Interviewer: The target is dihydrofolate reductase from Nocardiaceae: MSAPREVGLIWAQSSNLKIGEAGRIPWEVPEDMARFKAVTMNHPVIMGRKTWESLPERFRPLPGRRNIVVTRNRSLEAPGAETCGGVDEALALVGDETVWIIGGGEIYRSAMPFATTLHVTEIDVEVPGDTDAPTVEGDWIKKTGDWLTSRVDGRQFRYVEYGKPTQTV

The starting minibinder is: MPTLEEVKERLRMYHRMIMMVLPDDPEGGGLREEFLEEFKEAFKLLKELGSEEDRERYQRQLDAIQ

A model of the two together, with the target as the first chain:
């Protein structure tokens, strides 16, 4: 099967490279929440079991998006979502559609070899956080947006996009 | 009786669901509208339990989702 047209990873990270997992995000940047929705809406999303279970039951699956949950637990009940055993299987289920990997940390790391774009929000705060952001290494082209100020708590943040140099990697 | 922190957690959860999860259909009257109303009810409790800074912070969140 051909790879998806675009395989994106999307996350937000602190200045000391921590990501939040559902229910444990120490910052609130509503602008980034709205961006997450705008980017992922109407696209398939791939997530790990912990991320799936962190969603309130009333909002599983995430509405308006095809939900795919990566788990090795064959008995996992995920009503409204598809389950599979790995990111490679999840991408095969998606086919050639643009898809977004939405967490958590293990799933980002597993998906990184397949990624064609990364959408990273940098939050200008240091937090103790329990989950490290994935390492971004290699030949990415980085486009860094201007620093913005959140209307809710004055938190500084910016959008950073990574793409591949040749678009054929 | 909820604590201030429990009220804040509810407010953050409702706000996150509206901003990140639910479709933008304010005229639909579905889950989004239900969560907006739940936010407003929790905000009444926040106003009784919280500081002036708390009230200002969550008023800004309410303004973002109305």
């Amino acid at each position: 099967m051909s790879a998806p047209r675009e395989v994106g990873l999307i996350w937000a990270q602190s200045s000391n490279l921590k990501i939040g997992e559902a229910g444990r995000i120490p910052w609130e940047v509503p602008e980034d929440m709205a961006r997450f929705k705008a980017v992922t809406m109407n696209h398939p999303v791939i997530m790990g079991r912990k991320t799936w279970e962190s969603l309130p039951e009333r909002f599983r699956p995430l509405p308006g998006r095809r939900n795919i949950v990566v788990t090795r637990n064959r008995s996992l009940e995920a009503p409204g979502a598809e389950t599979c055993g790995g990111v490679d299987e999840a991408l095969a289920l998606v086919g050639d559609e643009t898809v977004w990997i939405i967490g958590g940390g293990e799933i980002y790391r597993s998906a990184m070899p397949f990624a064609t774009t990364l959408h990273v929000t940098e939050i200008d705060v240091e937090v103790p956080g329990d989950t490290d952001a994935p390492t971004v290494e290699g030949d990415w082209i980085k486009k860094t947006g201007d620093w913005l100020t959140s209307r809710v708590d004055g938190r500084q943040f910016r959008y950073v996009e990574y793409g591949k140099p040749t678009q054929t990697v | 009786m909820p604590t201030l922190e429990e009220v804040k957690e509810r407010l953050r959860m409702y706000h996150r669901m509206i901003m990140m999860v639910l479709p933008d259909d304010p005229e639909g009257g579905g889950l989004r509208e239900e969560f907006l109303e739940e936010f407003k009810e929790a905000f009444k409790l926040l106003k009784e339990l919280g500081s002036e800074e708390d009230r200002e912070r969550y008023q800004r969140q309410l303004d973002a989702i109305q």

Every structure here, and every verdict on whether binding rises, falls or holds, is computed rather than measured.

The first edit is A64V, in the binder's helix 3, where Ala64 has no steady contact with the target. Would this design be preferred over the starting one?

Designer: Yes, it is predicted to bind better. Val64 just grazes the target's Pro30, Arg151 and Val152, so the larger side chain may fill space that alanine leaves empty. This design becomes the baseline.

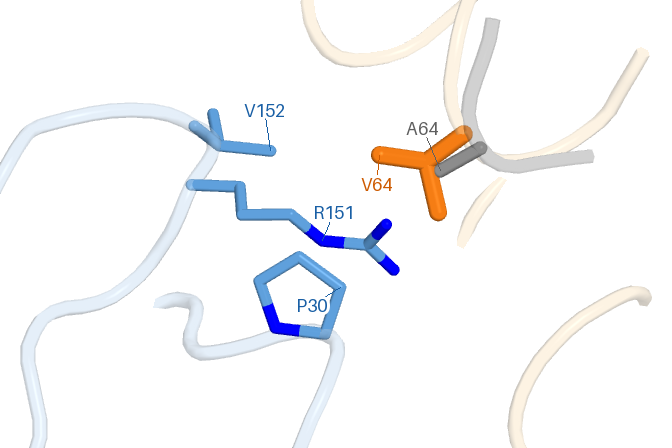
A64V near the target's Pro30, Arg151 and Val152, with the old side chain gray, the new one orange and target residues blue. Here and below, any dashes link polar atoms that lie close in one sampled model; the text follows the consensus of the predictions, so the two can differ.

Interviewer: In helix 1, Arg12 rests against the target's Glu28 and forms a salt bridge with it. What happens with R12K?

Designer: Predicted binding stays put. Lys12 still touches Glu28 but loses the salt bridge, which suggests that this pairing contributes little. The baseline keeps Arg12.

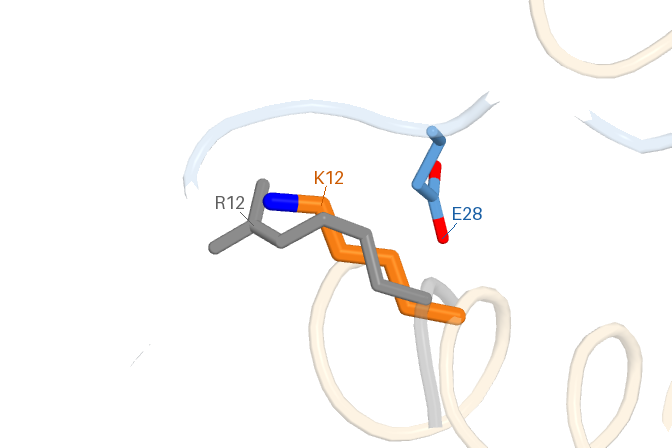
R12K beside the target's Glu28.

Interviewer: His15, in the same helix, lies against the target's Pro30. How would binding shift with H15Y?

Designer: It is predicted to weaken. The design has no reliable modelled placement on the target, so contacts can't explain why. Tyrosine may simply be too bulky here. His15 stays.

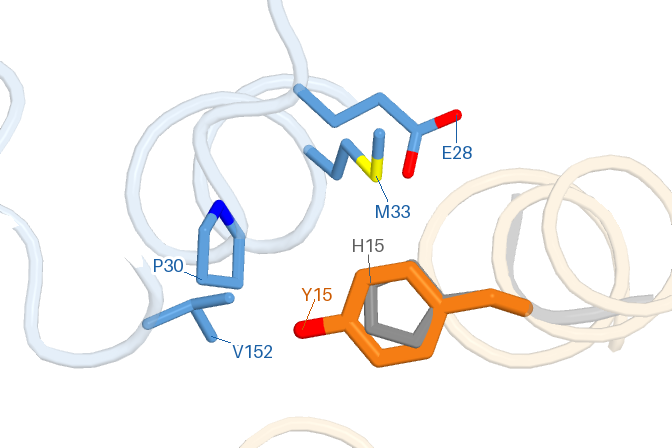
H15Y with the target's Glu28, Pro30, Met33 and Val152.

Interviewer: Arg57, in helix 3, makes a salt bridge with the target's Asp153. Is R57Y beneficial, detrimental or neutral?

Designer: Beneficial, by prediction. Tyr57 lies against the target's Val152 and Asp153. Covering that loop with an aromatic ring apparently outweighs losing both the salt bridge and a hydrogen bond from the binder's Gln61 to the target's Glu28. R57Y joins the baseline.

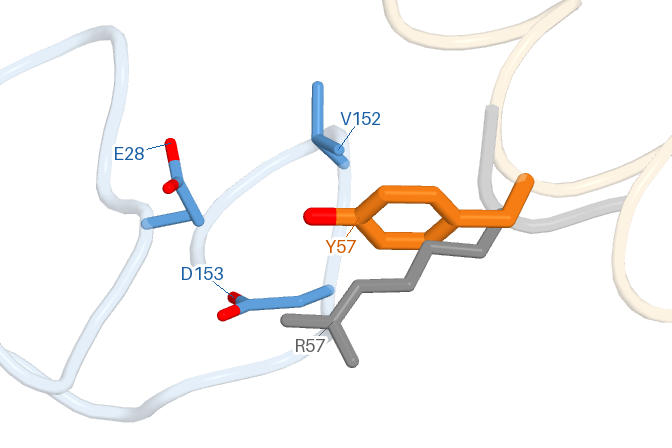
R57Y with the target's Glu28, Val152 and Asp153.

Interviewer: Leu31, in helix 2, has no stable target contact in this baseline. Would L31I be preferred?

Designer: No, neither is predicted to bind better. Ile31 reaches the target's Phe59, but an added contact need not bring a gain. Leu31 remains.

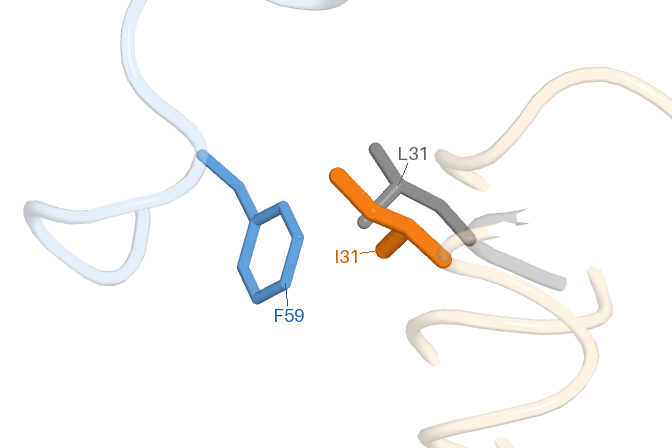
L31I beside the target's Phe59.

Interviewer: Met17, in helix 1, touches the target's Pro56 and Phe59. What does M17I do to binding?

Designer: Predicted binding increases. Ile17 sits against Phe59, and the binder's Glu34 gains a salt bridge with the target's Arg58. Isoleucine is less flexible than methionine, so it may give up less freedom when it settles against the aromatic ring. The edit is carried forward.

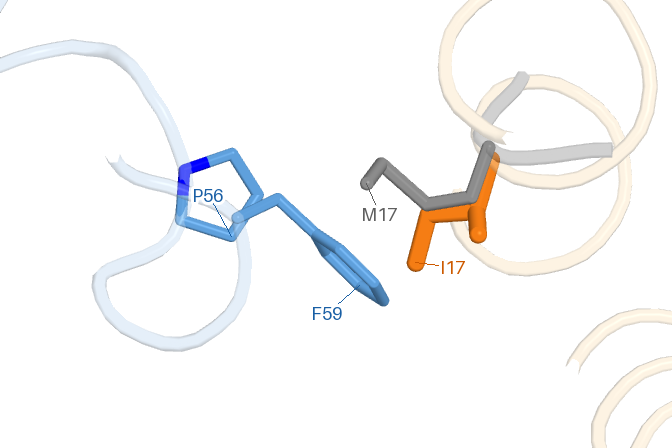
M17I with the target's Pro56 and Phe59.

Interviewer: In the binder's loop, Leu22 touches the target's Phe59 and makes a backbone hydrogen bond to its Lys37, while Asp24 forms a salt bridge with that lysine. How would binding shift with L22P/D24T?

Designer: It is expected to weaken sharply, and the model cannot place this design with confidence. Proline may distort the loop, and threonine removes a negative charge, but the two effects can't be separated here. Neither edit is kept.

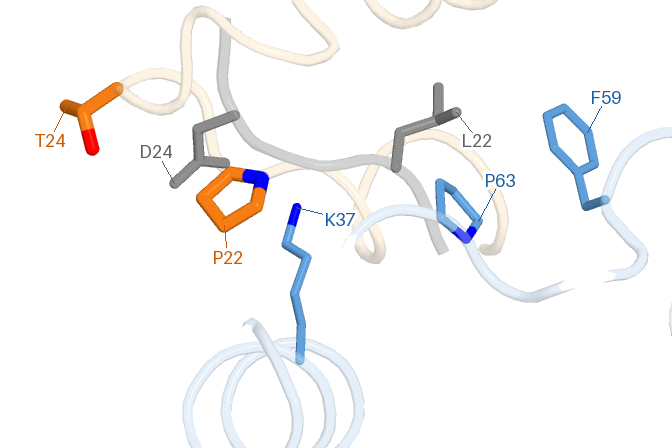
L22P/D24T laid onto the earlier design's pose, with the target's Lys37, Phe59 and Pro63.

Interviewer: Met19, in helix 1, nestles against the target's Pro30, Met33 and Ala34. Which label fits M19I: beneficial, detrimental or neutral?

Designer: Detrimental, in the prediction. Ile19 keeps Met33 and Ala34 and adds a backbone hydrogen bond to the target's Lys37, but loses Pro30. The binder's Met20 also loses its backbone hydrogen bond to the target's Arg65. A long, unbranched side chain may follow this target helix better, and Met19 stays.

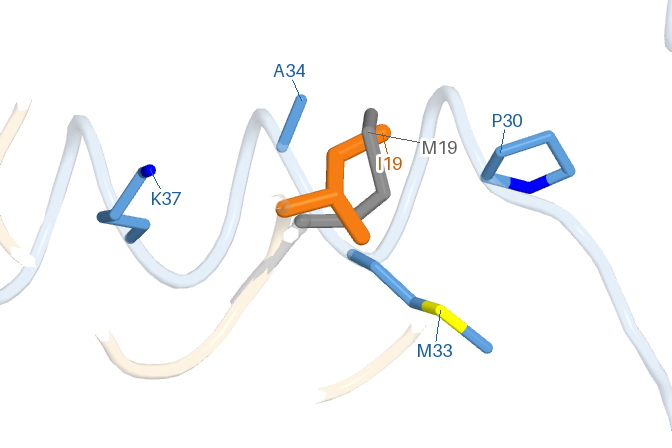
M19I with the target's Pro30, Met33, Ala34 and Lys37.

Interviewer: Tyr58, in helix 3, makes no lasting contact with the target. Would Y58F be favored over the baseline?

Designer: No, the two are predicted to bind about equally, probably because Phe58 doesn't engage the target either. The binder's Met19 loses touch with the target's Ala34 at no evident cost. The baseline is unchanged.

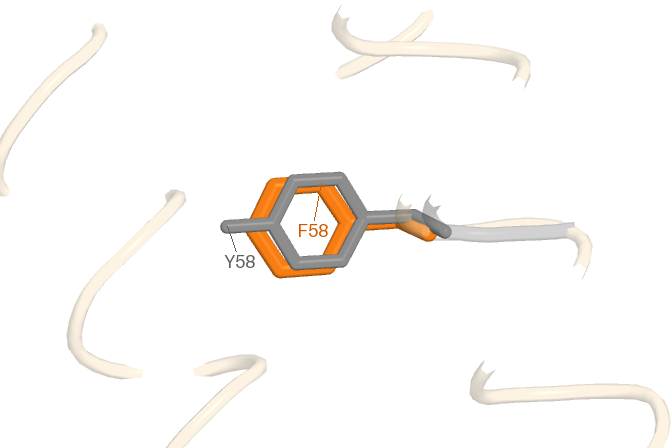
Y58F, with no target residue close enough to be drawn.

Interviewer: Phe35, in helix 2, contacts the target's Arg58 and Phe59, and Gln61, in helix 3, contacts its Val152. What happens with F35L/Q61M?

Designer: Computed binding increases. Leu35 keeps Phe59, while Met61 spans the target's Glu28 and Val152. The binder's His15 gains a hydrogen bond to Glu28 and contact with the target's Met33, and the binder's Arg16 gains a hydrogen bond to the backbone of the target's Ile25. The binder's Val21 leaves Phe59. Helix 1 may be seated better, though this design alone can't say which edit is responsible. Both enter the baseline.

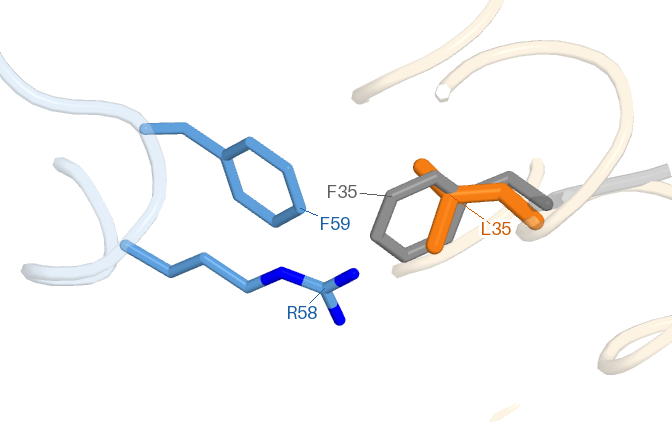
F35L with the target's Arg58 and Phe59.

Interviewer: Glu38, in helix 2, only brushes the target's Arg58. How would binding respond to E38Q?

Designer: It is not expected to shift. Gln38 has no steady target contact, and the charge seems to matter little at this edge of the interface. Glu38 is retained.

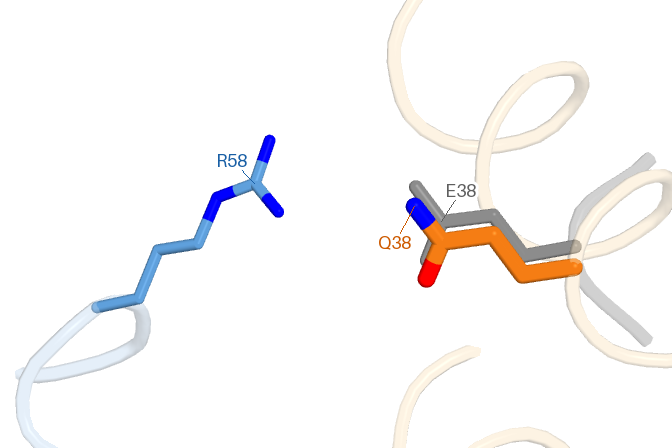
E38Q near the target's Arg58.

Interviewer: Besides its hydrogen bond, the binder's Arg16 lies against the target's Ile25 and Met33 and forms a salt bridge with its Glu28. Is R16E beneficial, detrimental or neutral?

Designer: Strongly detrimental, by prediction. Glu16 hardly reaches Met33. The binder's His15, Glu34 and Val64 lose interactions with the target's Glu28, Arg58 and Arg151, respectively. New contacts from the binder's Val21 and Pro23 to the target's Phe59 and Met41 don't compensate. Repulsion between Glu16 and Glu28 plausibly unsettles the interface, and the edit is dropped.

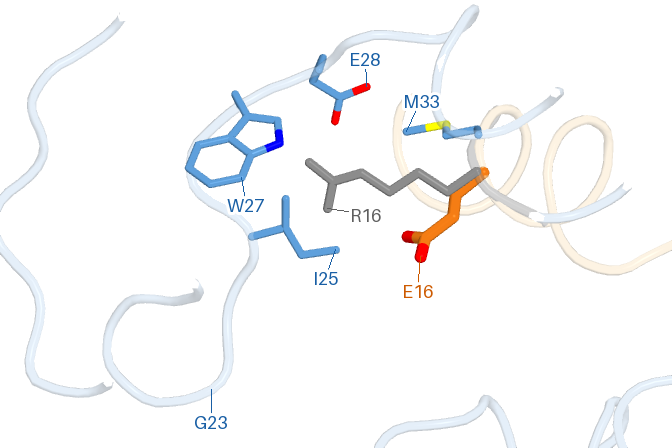
R16E with the target's Gly23, Ile25, Trp27, Glu28 and Met33.

Interviewer: Back in the binder's loop, Asp24 pairs with the target's Lys37. Would D24I be preferred?

Designer: No, the baseline is predicted to bind better. Ile24 only skims Lys37, and such slight nonpolar contact probably can't replace a salt bridge. Asp24 stays.

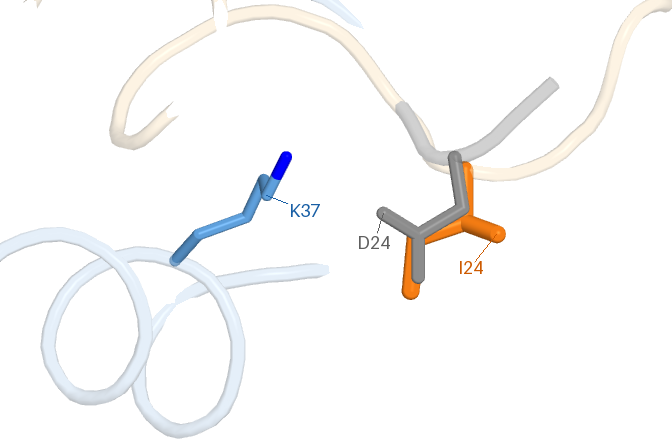
D24I beside the target's Lys37.

Interviewer: The binder's Leu35 rests on the target's Phe59. What happens if L35F restores the original residue?

Designer: Predicted binding holds steady, so Leu35 stays. Phe35 touches the target's Arg58 and Phe59, the binder's Val21 regains Phe59, and its Arg12 loses the target's Glu28. Since either residue serves at position 35, Q61M probably accounts for the earlier paired gain.

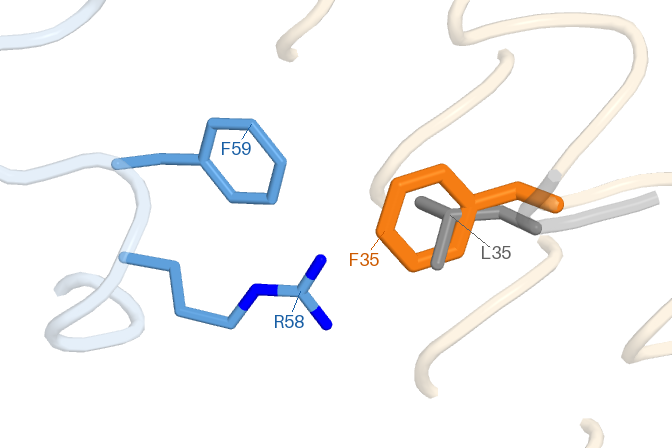
L35F with the target's Arg58 and Phe59.

Interviewer: How would binding shift with D24L, which also replaces the aspartate paired with the target's Lys37?

Designer: It is expected to weaken. Leu24 makes no consistent target contact. Two nonpolar replacements now point to the value of a negative charge here, and the baseline keeps Asp24.

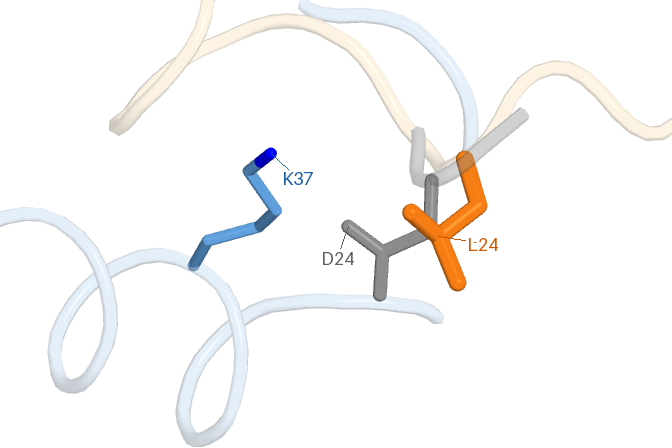
D24L near the target's Lys37.

Interviewer: The binder's Arg16 engages the target's Ile25, Glu28 and Met33. Would you call R16K beneficial, detrimental or neutral?

Designer: Neutral, as computed. Lys16 keeps only Met33, and the binder's Met20 loses its backbone hydrogen bond to the target's Arg65, so that loss alone is unlikely to explain M19I. Arginine's particular bonds look dispensable, which suggests that R16E suffers mainly from the reversed charge. Arg16 remains.

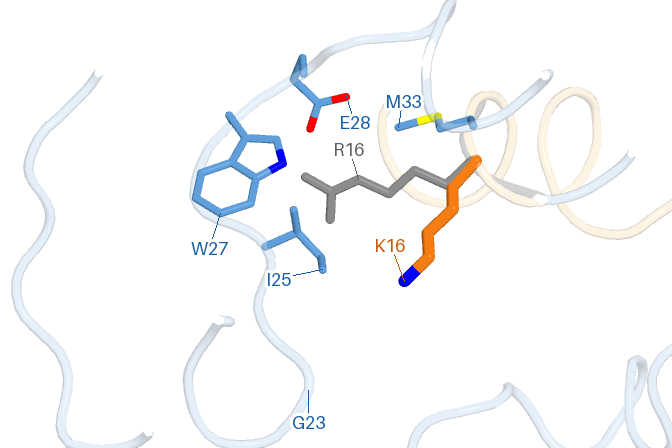
R16K with the target's Gly23, Ile25, Trp27, Glu28 and Met33.

Interviewer: Which design comes out best overall?

Designer: The one carrying M17I/F35L/R57Y/Q61M/A64V. It is predicted to bind far better than the start, with a confidently modelled interface. Its sequence is: MPTLEEVKERLRMYHRIIMMVLPDDPEGGGLREELLEEFKEAFKLLKELGSEEDREYYQRMLDVIQ

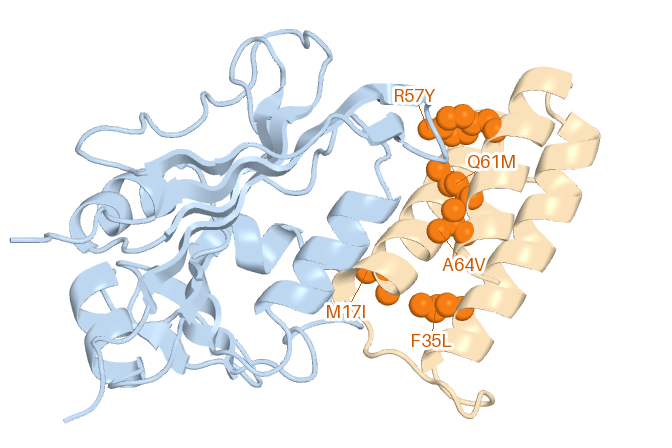
The final complex, with the target pale blue, the binder pale orange and side chains that differ from the start as orange spheres.

Interviewer: What does this target want from a binder?

Designer: The predictions favor an interface built around helix 1 and the loop after it. The binder's His15 and Met19 cover the target's Pro30 and Met33, while its Ile17 meets the target's Pro56 and Phe59. Backbone hydrogen bonds link binder residues 18 to 22 with the target's Lys37 and Arg65. Two binder charges look important: a positive residue at 16, near the target's Glu28, and aspartate at 24, facing its Lys37.

In helix 3, the predictions favor largely nonpolar side chains: tyrosine at 57 and probably methionine at 61 against the target's Val152, and valine at 64 against its Pro30 and Arg151. Binder positions 12, 31, 35, 38 and 58 tolerate the conservative swaps tried.

They disfavor tyrosine at 15, isoleucine at 19 and nonpolar replacements at 24, and most of all glutamate at 16 and the L22P/D24T pair.